# Designing a minibinder against an uncultured bacterium plasmid protein

The target is a plasmid protein from an uncultured bacterium, or possibly one domain of it.

Target sequence: MPRVVAFLDDGVIKNLKELYKNSDKSLSKIISELVDIGYRVKQHHEVQKVDLQEEKKAELTDKHTEYLLRTMAVVADTYRCVRNEKSKYKEEDIDNVLDTIISNTQSYINGKLGKNR

Starting binder sequence: SDEFMEEFEKRFDELLEIAEENGVEEVIEEFKKKVEELASVFSDEKKEIVRKKAERLIDLNKELGKYMPELMIGSMVTYLVLLGDVYEAERQ

Backbone model:
Amino acid sequence: MPRVVAFLDDGVIKNLKELYKNSDKSLSKIISELVDIGYRVKQHHEVQKVDLQEEKKAELTDKHTEYLLRTMAVVADTYRCVRNEKSKYKEEDIDNVLDTIISNTQSYINGKLGKNR
Amino acid sequence: SDEFMEEFEKRFDELLEIAEENGVEEVIEEFKKKVEELASVFSDEKKEIVRKKAERLIDLNKELGKYMPELMIGSMVTYLVLLGDVYEAERQ
């Protein structure tokens, strides 16, 4: 199970502890479920008004970002495992380099999708 | 200009053409072939890591490639370009 670290407001932490007290579930499980629910609600609400074109465009953008993040995590993990001292990117720089790569890659792919209209 | 993006664009366009002419399954097979080519200079331990992670990348992309082949291809090409960096480093 992958590990995530987040800074949360005191009010959020208080509410999580209250849920934990009233539940048979671990705190990690409660957090995972709430994040999943919140993610699904955000996907739904981001589509909620305006015309169909804007709803479809916003939904595709969120989906593109999710897939890029998940697939690029695999790519980053691989590079960390196989790189050597002559490799272009150092281990401490990989996260910043990947942010740049993700942005540039996303822009190129979006350009290709725009052309296909 | 940027060496990464030049290689990315070349590989991306190549796999996109395969997807358009032959379909997503042929893109996956071509990806596997290119991974083996680039990994040929790696130690046996690194080869196994690269193969296992390539399969995981394929698994993550199987449903995506059906609807958005450009995103599948983008992740695969990024993998190949970064392996190419390691390939060149191993040769030096």
């Amino acid at each position: 199970m992958p590990r995530v670290v987040a800074f949360l407001d005191d009010g959020v932490i208080k509410n999580l502890k209250e849920l934990y007290k009233n539940s048979d579930k671990s705190l990690s499980k409660i957090i995972s479920e709430l994040v999943d629910i919140g993610y699904r609600v955000k996907q739904h609400h981001e589509v909620q008004k305006v015309d169909l074109q804007e709803e479809k465009k916003a939904e595709l953008t969120d989906k593109h970002t999710e897939y890029l993040l998940r697939t690029m995590a695999v790519v980053a993990d691989t590079y960390r495992c196989v790189r050597n001292e002559k490799s272009k990117y150092k281990e401490e720089d990989i996260d910043n380099v990947l942010d740049t790569i993700i942005s540039n890659t996303q822009s190129y792919i979006n350009g290709k999708l725009g052309k296909n209209r | 200009s940027d060496e990464f993006m030049e290689e990315f664009e070349k590989r991306f366009d190549e796999l996109l053409e395969i997807a358009e002419e032959n379909g997503v399954e042929e893109v996956i097979e071509e990806f596997k072939k290119k991974v083996e080519e680039l990994a040929s200079v790696f130690s046996d331990e690194k080869k196994e890591i690269v193969r296992k992670k390539a399969e995981r990348l394929i698994d993550l992309n199987k449903e995506l490639g059906k609807y958005m082949p450009e995103l599948m291809i983008g992740s695969m090409v990024t993998y190949l370009v970064l392996l190419g960096d390691v390939y060149e480093a191993e040769r030096q």

All structures and binding outcomes here are computed predictions, and none is measured in an assay.

## Step 1: Binder positions 9 and 13

Problem: Does mutating glutamate 9 to arginine and aspartate 13 to leucine reduce predicted binding?

Solution: No, predicted binding holds, and the starting design remains the parent, the best design so far. In helix 1, Glu9 rests against target Tyr108, while Asp13 hydrogen-bonds to that tyrosine and forms a salt bridge with target Lys112. Neither replacement keeps a steady contact. Binder Phe4 newly reaches target Tyr89 and Val97, which may compensate.

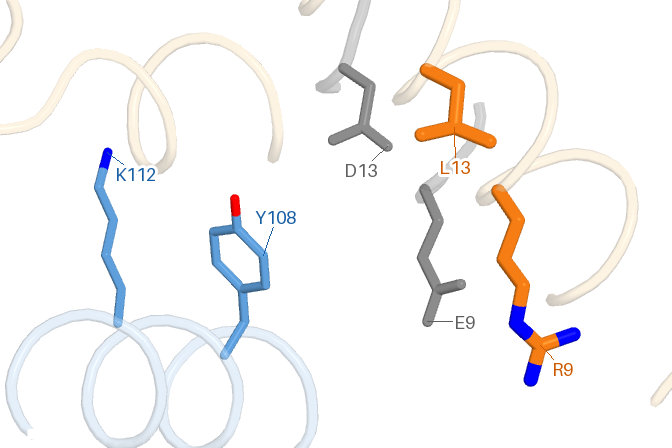
Glutamate 9 to arginine and aspartate 13 to leucine beside target Tyr108 and Lys112, with old side chains gray, new ones orange and target residues blue. Throughout, dashed lines are the polar contacts of just the one model drawn; some don't hold up in repeat predictions, and the text doesn't count them.

## Step 2: Binder positions 71, 82 and 92

Problem: If I introduce leucine 71 to alanine, leucine 82 to proline and glutamine 92 to threonine, does predicted binding go down?

Solution: Yes, it drops, so the parent stays. Ala71 still touches target His64, and Thr92 keeps the backbone hydrogen bond to target Lys86. Leu82 lies against target Tyr79 and Tyr89, but proline reaches only Tyr79. Proline also lacks the backbone NH that a helix needs, so it may distort helix 4.

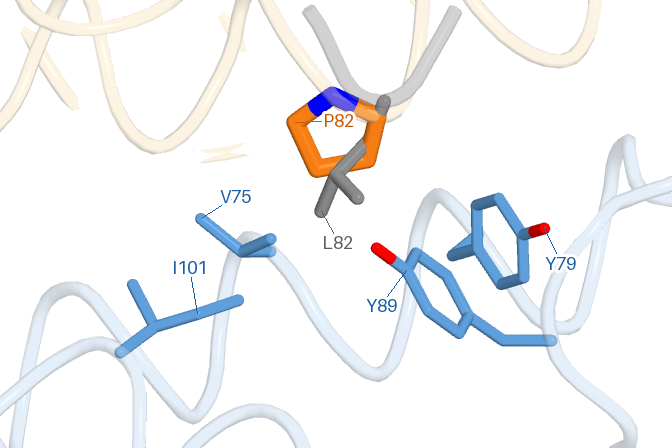
Leucine 82 to proline, with target Val75, Tyr79, Tyr89 and Ile101.

## Step 3: Binder positions 16 and 74

Problem: What is the expected effect on binding of leucine 16 to glutamate and glycine 74 to methionine?

Solution: They are expected to enhance binding, and this design becomes the parent. Leu16 has no steady target contact, whereas glutamate forms a salt bridge with target Lys112. In helix 4, Gly74 only grazes the target, but methionine settles against its Leu68, Met72, Thr105 and Ile109, apparently filling a largely hydrophobic gap. Either mutation, or both, could explain the gain.

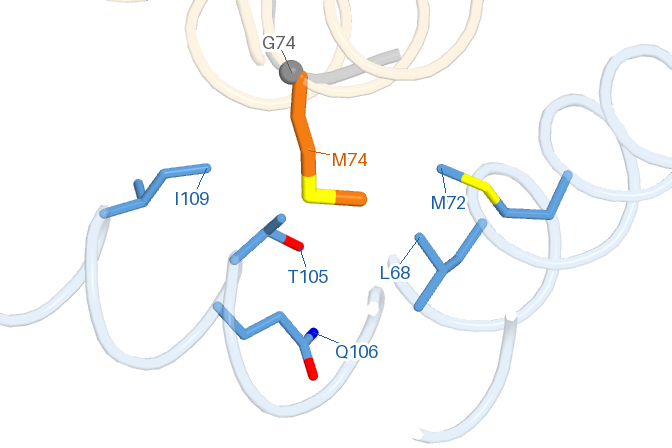
Glycine 74 to methionine, with target Leu68, Met72, Thr105 and Ile109.

## Step 4: Binder positions 12 and 86

Problem: Do phenylalanine 12 to aspartate and valine 86 to tryptophan weaken the predicted interaction?

Solution: Yes, they weaken it greatly, and the parent stays. In the parent, Phe12 covers target Tyr108, Ile109 and Lys112, and Val86 fits against target Tyr79 and Val82. The variant cannot be placed on the target with confidence, so its contacts are unknown. A charge on a greasy patch and a bulky ring in a small space are both plausible causes.

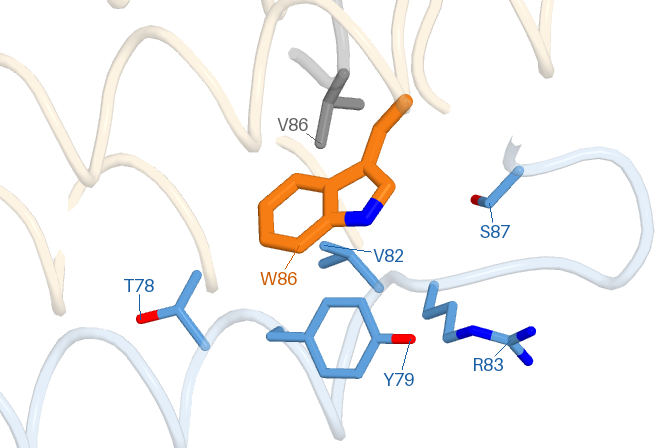
Valine 86 to tryptophan, with target Tyr79, Val82 and Arg83.

## Step 5: Binder positions 49 and 61

Problem: Do isoleucine 49 to threonine and asparagine 61 to aspartate reduce predicted binding?

Solution: No, it stays about the same, and the parent is kept. Both sit in helix 3. Threonine, branched like isoleucine, preserves the contact with target Cys81. Residue 61 only brushes target Thr71 in either form, which may be why the added charge matters little.

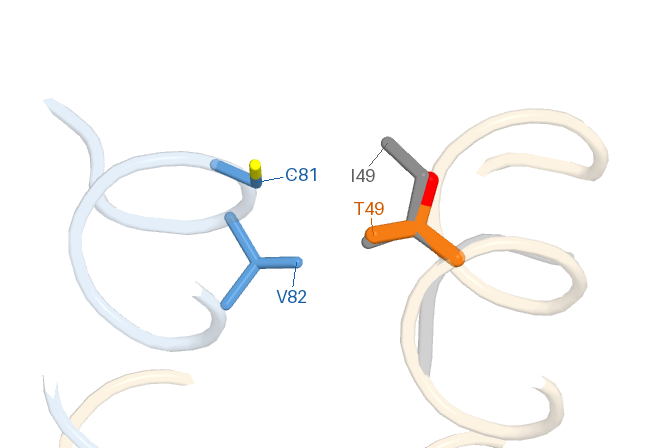
Isoleucine 49 to threonine, with target Cys81 and Val82.

## Step 6: Binder positions 6 and 64

Problem: If I introduce glutamate 6 to lysine and leucine 64 to isoleucine, does predicted binding go down?

Solution: No, it holds steady, and neither mutation is carried forward. Residue 6 has no lasting target contact with either charge. In helix 3, isoleucine offers target Tyr67 much the same hydrophobic surface as leucine.

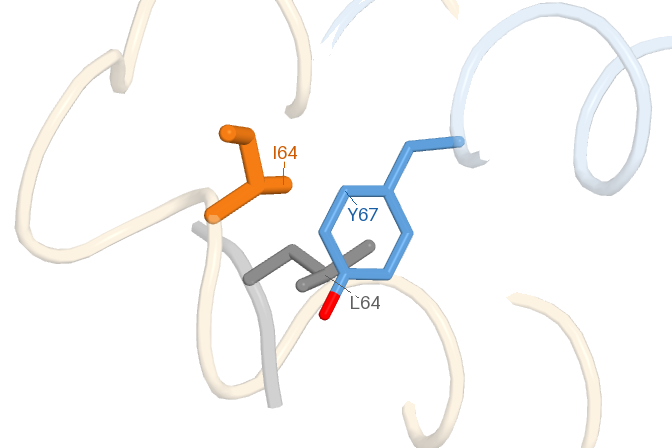
Leucine 64 to isoleucine, with target Tyr67.

## Step 7: Binder positions 5 and 85

Problem: What is the expected effect on binding of methionine 5 to lysine and aspartate 85 to glycine?

Solution: They are expected to diminish binding, so the parent stays. Met5 lies on target Asn104 and Thr105, and lysine loses both. Asp85 hydrogen-bonds to target Tyr79 and the backbone of target Lys88, while glycine manages only a backbone bond to Lys88. Other helix 1 contacts also disappear, so the cost may arise at either site.

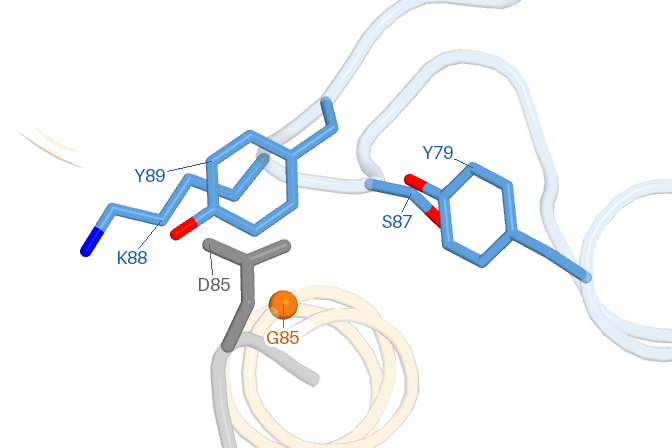
Aspartate 85 to glycine, with target Tyr79 and Lys88.

## Step 8: Binder positions 49, 60 and 82

Problem: Do isoleucine 49 to leucine, leucine 60 to methionine and leucine 82 to valine weaken the predicted interaction?

Solution: Yes, they weaken it, and the parent is kept. Leu49 adds target Thr78 to its Cys81 contact. Met60 keeps target Arg70 but trades Thr71 for Val74. The shorter Val82 keeps target Tyr79 and gains Val75 but, like proline in step 2, misses Tyr89. That repeated loss suggests leucine's reach matters, although neither step isolates it.

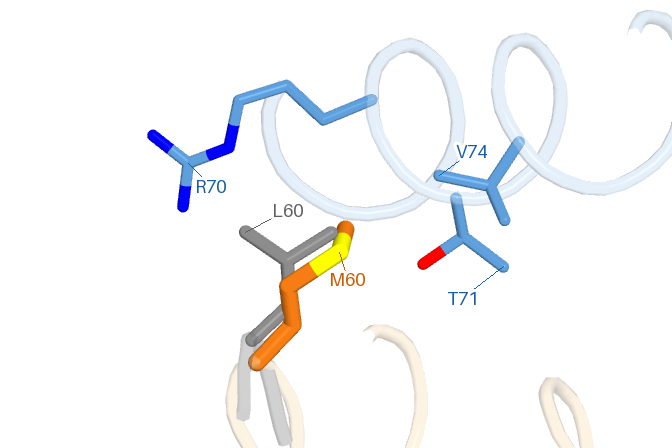
Leucine 60 to methionine, with target Arg70, Thr71 and Val74.

## Step 9: Binder positions 9, 64 and 68

Problem: Do glutamate 9 to proline, leucine 64 to isoleucine and methionine 68 to lysine reduce predicted binding?

Solution: No, they increase it, and all three pass into the new parent. Pro9 keeps the contact with target Tyr108, and Ile64 now touches target His64 as well as Tyr67. In the loop, Lys68 leans on that histidine, which methionine only skims. Fuller packing there may help, but Ile64 brings no gain in step 6, so the credit remains unassigned.

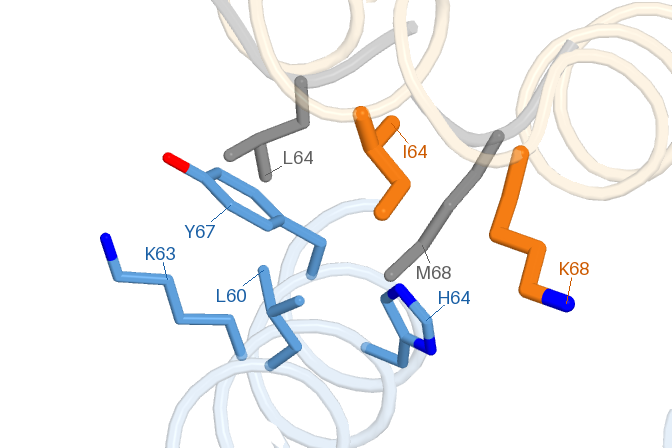
Leucine 64 to isoleucine and methionine 68 to lysine, with target His64 and Tyr67.

## Step 10: Binder positions 12 and 86

Problem: If I introduce phenylalanine 12 to glutamine and valine 86 to isoleucine, does predicted binding go down?

Solution: Yes, it drops sharply, and the parent stays. Gln12 loses the ring's hold on target Tyr108, Ile109 and Lys112, and binder Phe4, Met5 and Phe8 also shed contacts. Ile86 keeps target Tyr79 and Val82, losing only Arg83. The missing ring looks the likelier cause, although position 86 changes both here and in step 4.

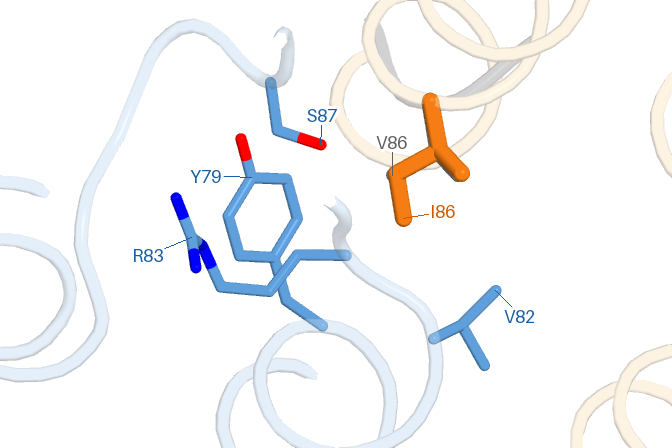
Valine 86 to isoleucine, with target Tyr79, Val82 and Arg83.

## Step 11: Binder positions 4 and 57

Problem: What is the expected effect on binding of phenylalanine 4 to methionine and leucine 57 to valine?

Solution: They are expected to diminish binding, so both are dropped. Phe4 spans target Ile101 and Thr105, while the slimmer methionine touches only Ile101. In helix 3, the shorter Val57 keeps target Thr71 but loses Val74. Both remain hydrophobic, so reduced coverage is a plausible explanation.

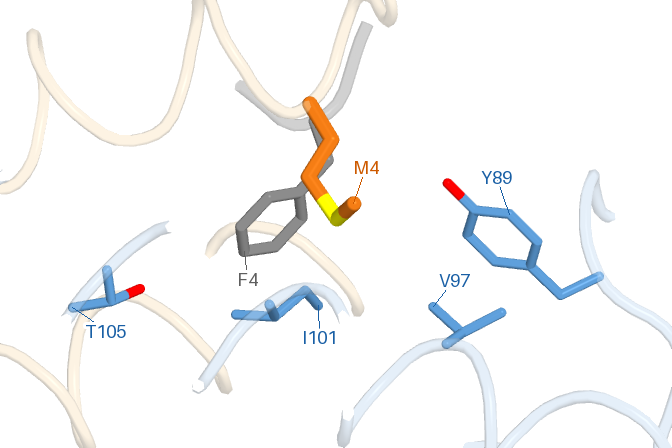
Phenylalanine 4 to methionine, with target Ile101 and Thr105.

## Step 12: Binder positions 12 and 78

Problem: Do phenylalanine 12 to tyrosine and threonine 78 to isoleucine weaken the predicted interaction?

Solution: No, the interaction is predicted to tighten, making this the new parent. Tyr12 preserves the ring's contacts with target Tyr108, Ile109 and Lys112. In helix 4, Thr78 touches only target Met72, whereas isoleucine also reaches Ile101 and Thr105. A larger nonpolar side chain probably suits this surface. Binder Asn61 also gains a hydrogen bond to target Tyr67, though binder Met74 loses target Leu68 and Met72.

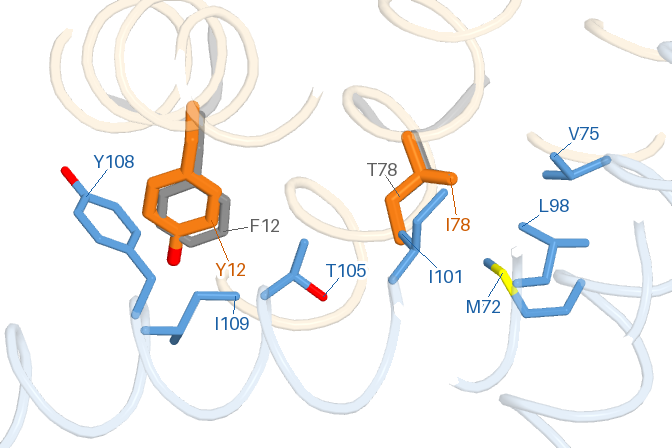
Threonine 78 to isoleucine and phenylalanine 12 to tyrosine, with target Met72, Ile101, Thr105, Tyr108 and Ile109.

## Step 13: Binder positions 4, 8 and 89

Problem: Do phenylalanine 4 to leucine, phenylalanine 8 to methionine and alanine 89 to glycine reduce predicted binding?

Solution: Yes, they reduce it, and the parent stays. Leu4 keeps target Ile101 but exchanges Thr105 for Tyr89. Met8 retains target Thr105 and Tyr108, though without a flat ring. Gly89 all but loses alanine's contact with target Lys86. Thinner packing or a more flexible helix 4 could be responsible.

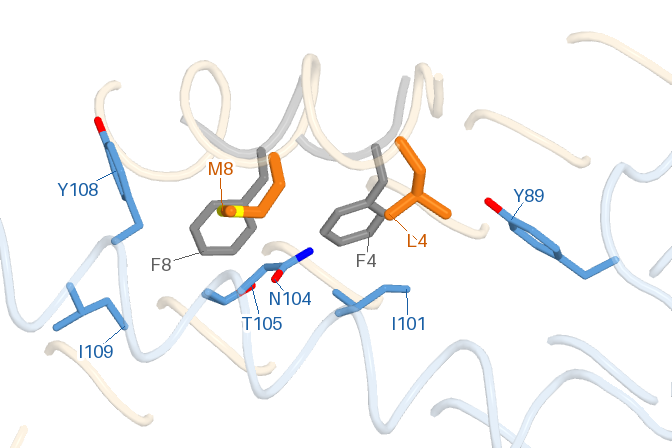
Phenylalanine 8 to methionine and phenylalanine 4 to leucine, with target Tyr89, Ile101, Thr105 and Tyr108.

## Step 14: Binder positions 9, 12 and 68

Problem: If I introduce proline 9 to glutamate, tyrosine 12 to phenylalanine and lysine 68 to methionine, does predicted binding go down?

Solution: No, it holds steady, and the parent is unchanged. All three restore starting residues. Glu9 still meets target Tyr108, and Phe12 keeps target Tyr108 and Ile109 while losing Lys112. Met68 gives up a by now faint contact with target His64. The result hints that Ile78 contributes more than the tyrosine hydroxyl in step 12.

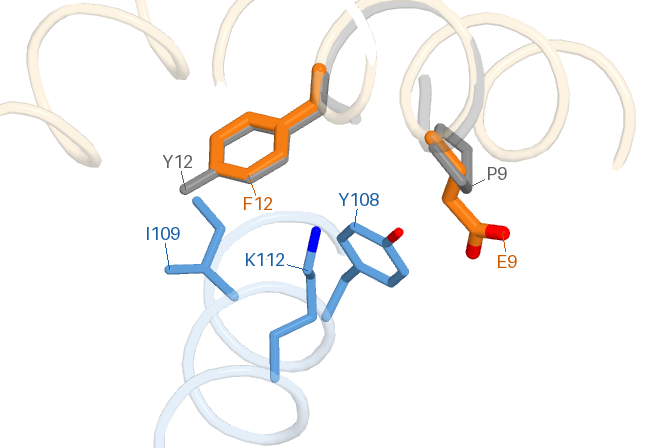
Tyrosine 12 to phenylalanine and proline 9 to glutamate, with target Tyr108, Ile109 and Lys112.

## Step 15: Binder positions 49, 71 and 90

Problem: What is the expected effect on binding of isoleucine 49 to lysine, leucine 71 to arginine and glutamate 90 to serine?

Solution: They are expected to have essentially no effect, so the parent stays. Lys49 still touches target Cys81, and Ser90 preserves the hydrogen bond to target Asn84. Arg71 largely gives up leucine's contacts with target His64 and Tyr67. The contacts do not explain why this costs so little.

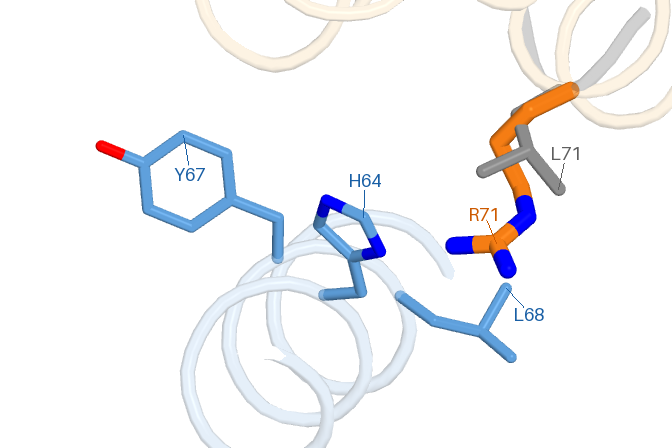
Leucine 71 to arginine, with target His64, Tyr67 and Leu68.

## Step 16: Binder positions 4, 5 and 68

Problem: Do phenylalanine 4 to tyrosine, methionine 5 to serine and lysine 68 to arginine weaken the predicted interaction?

Solution: Yes, they weaken it, and none is kept. Tyr4 holds target Ile101 but loses Thr105, and the short Ser5 loses methionine's contact with target Asn104. Arg68 sits closer against target His64, apparently too little to offset the looser packing of helix 1.

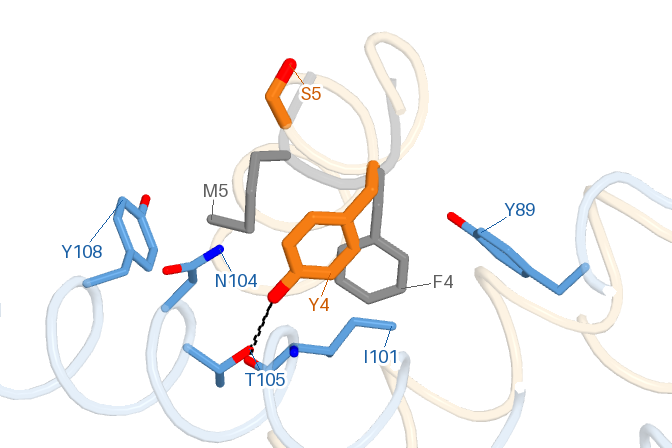
Phenylalanine 4 to tyrosine and methionine 5 to serine, with target Ile101, Asn104 and Thr105.

## Step 17: Binder positions 46 and 74

Problem: Do lysine 46 to tryptophan and methionine 74 to leucine reduce predicted binding?

Solution: Yes, they reduce it greatly, and the parent stays. In helix 3, Trp46 still touches target Val82 but loses lysine's hydrogen bond to its backbone. Leu74 keeps target Thr105 and Ile109, while binder Asn61 lets go of target Tyr67. Both hydrogen bonds also vanish harmlessly in step 15, so they do not explain the drop. Tryptophan's bulk or leucine's branching may fit poorly.

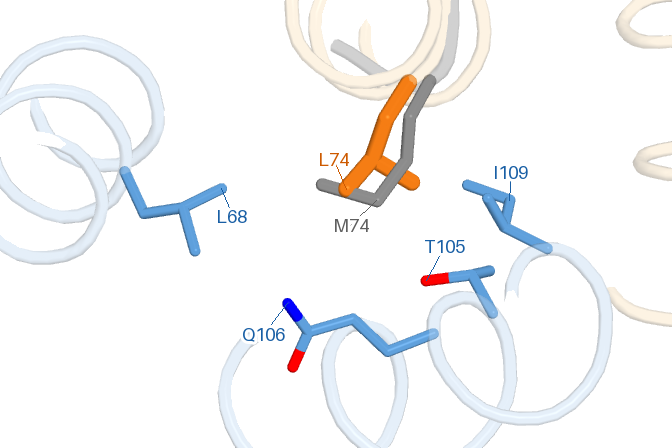
Methionine 74 to leucine, with target Leu68, Thr105 and Ile109.

## The resulting design

The best design comes from step 12 and combines the mutations of steps 3, 9 and 12. Its interface is confidently modelled, and its predicted binding is far better than the starting design's.

Final binder sequence: SDEFMEEFPKRYDELEEIAEENGVEEVIEEFKKKVEELASVFSDEKKEIVRKKAERLIDLNKEIGKYKPELMIMSMVIYLVLLGDVYEAERQ

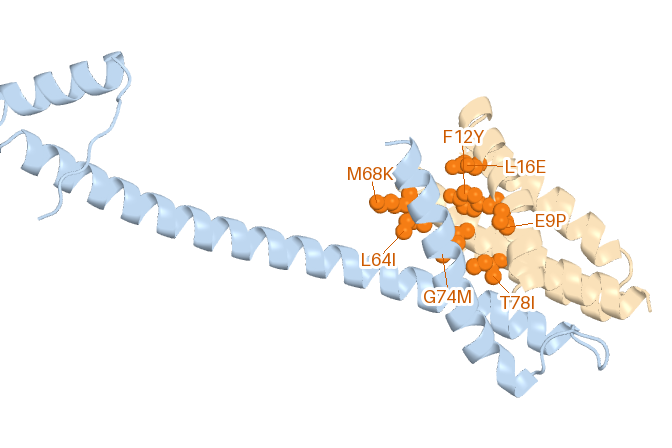
The final complex, with the target pale blue, the binder pale orange and side chains that differ from the start as orange spheres.

## What this target wants from a binder

The predictions favor broad nonpolar packing on the target helix bearing Ile101, Thr105, Tyr108 and Ile109. The binder supplies it with Phe4, Met5, Phe8, a phenylalanine or tyrosine at 12, Met74 and Ile78. Acidic residues at binder positions 13 and 16 complement target Lys112, although Asp13 appears dispensable.

Around target Tyr79, Val82 and Tyr89, they favor the binder's Leu82, compact Val86 and hydrogen-bonding Asp85 and Lys46. Binder Leu57, Leu60 and Ile64 cover the target helix around Tyr67 and Thr71. Binder positions 6, 9, 49, 61 and 90 seem more tolerant.

The predictions disfavor losing the ring at binder position 12, replacing Phe4 or Met5, shortening Leu82, and placing tryptophan at 46 or 86. Since every step combines mutations, each of these preferences is an inference.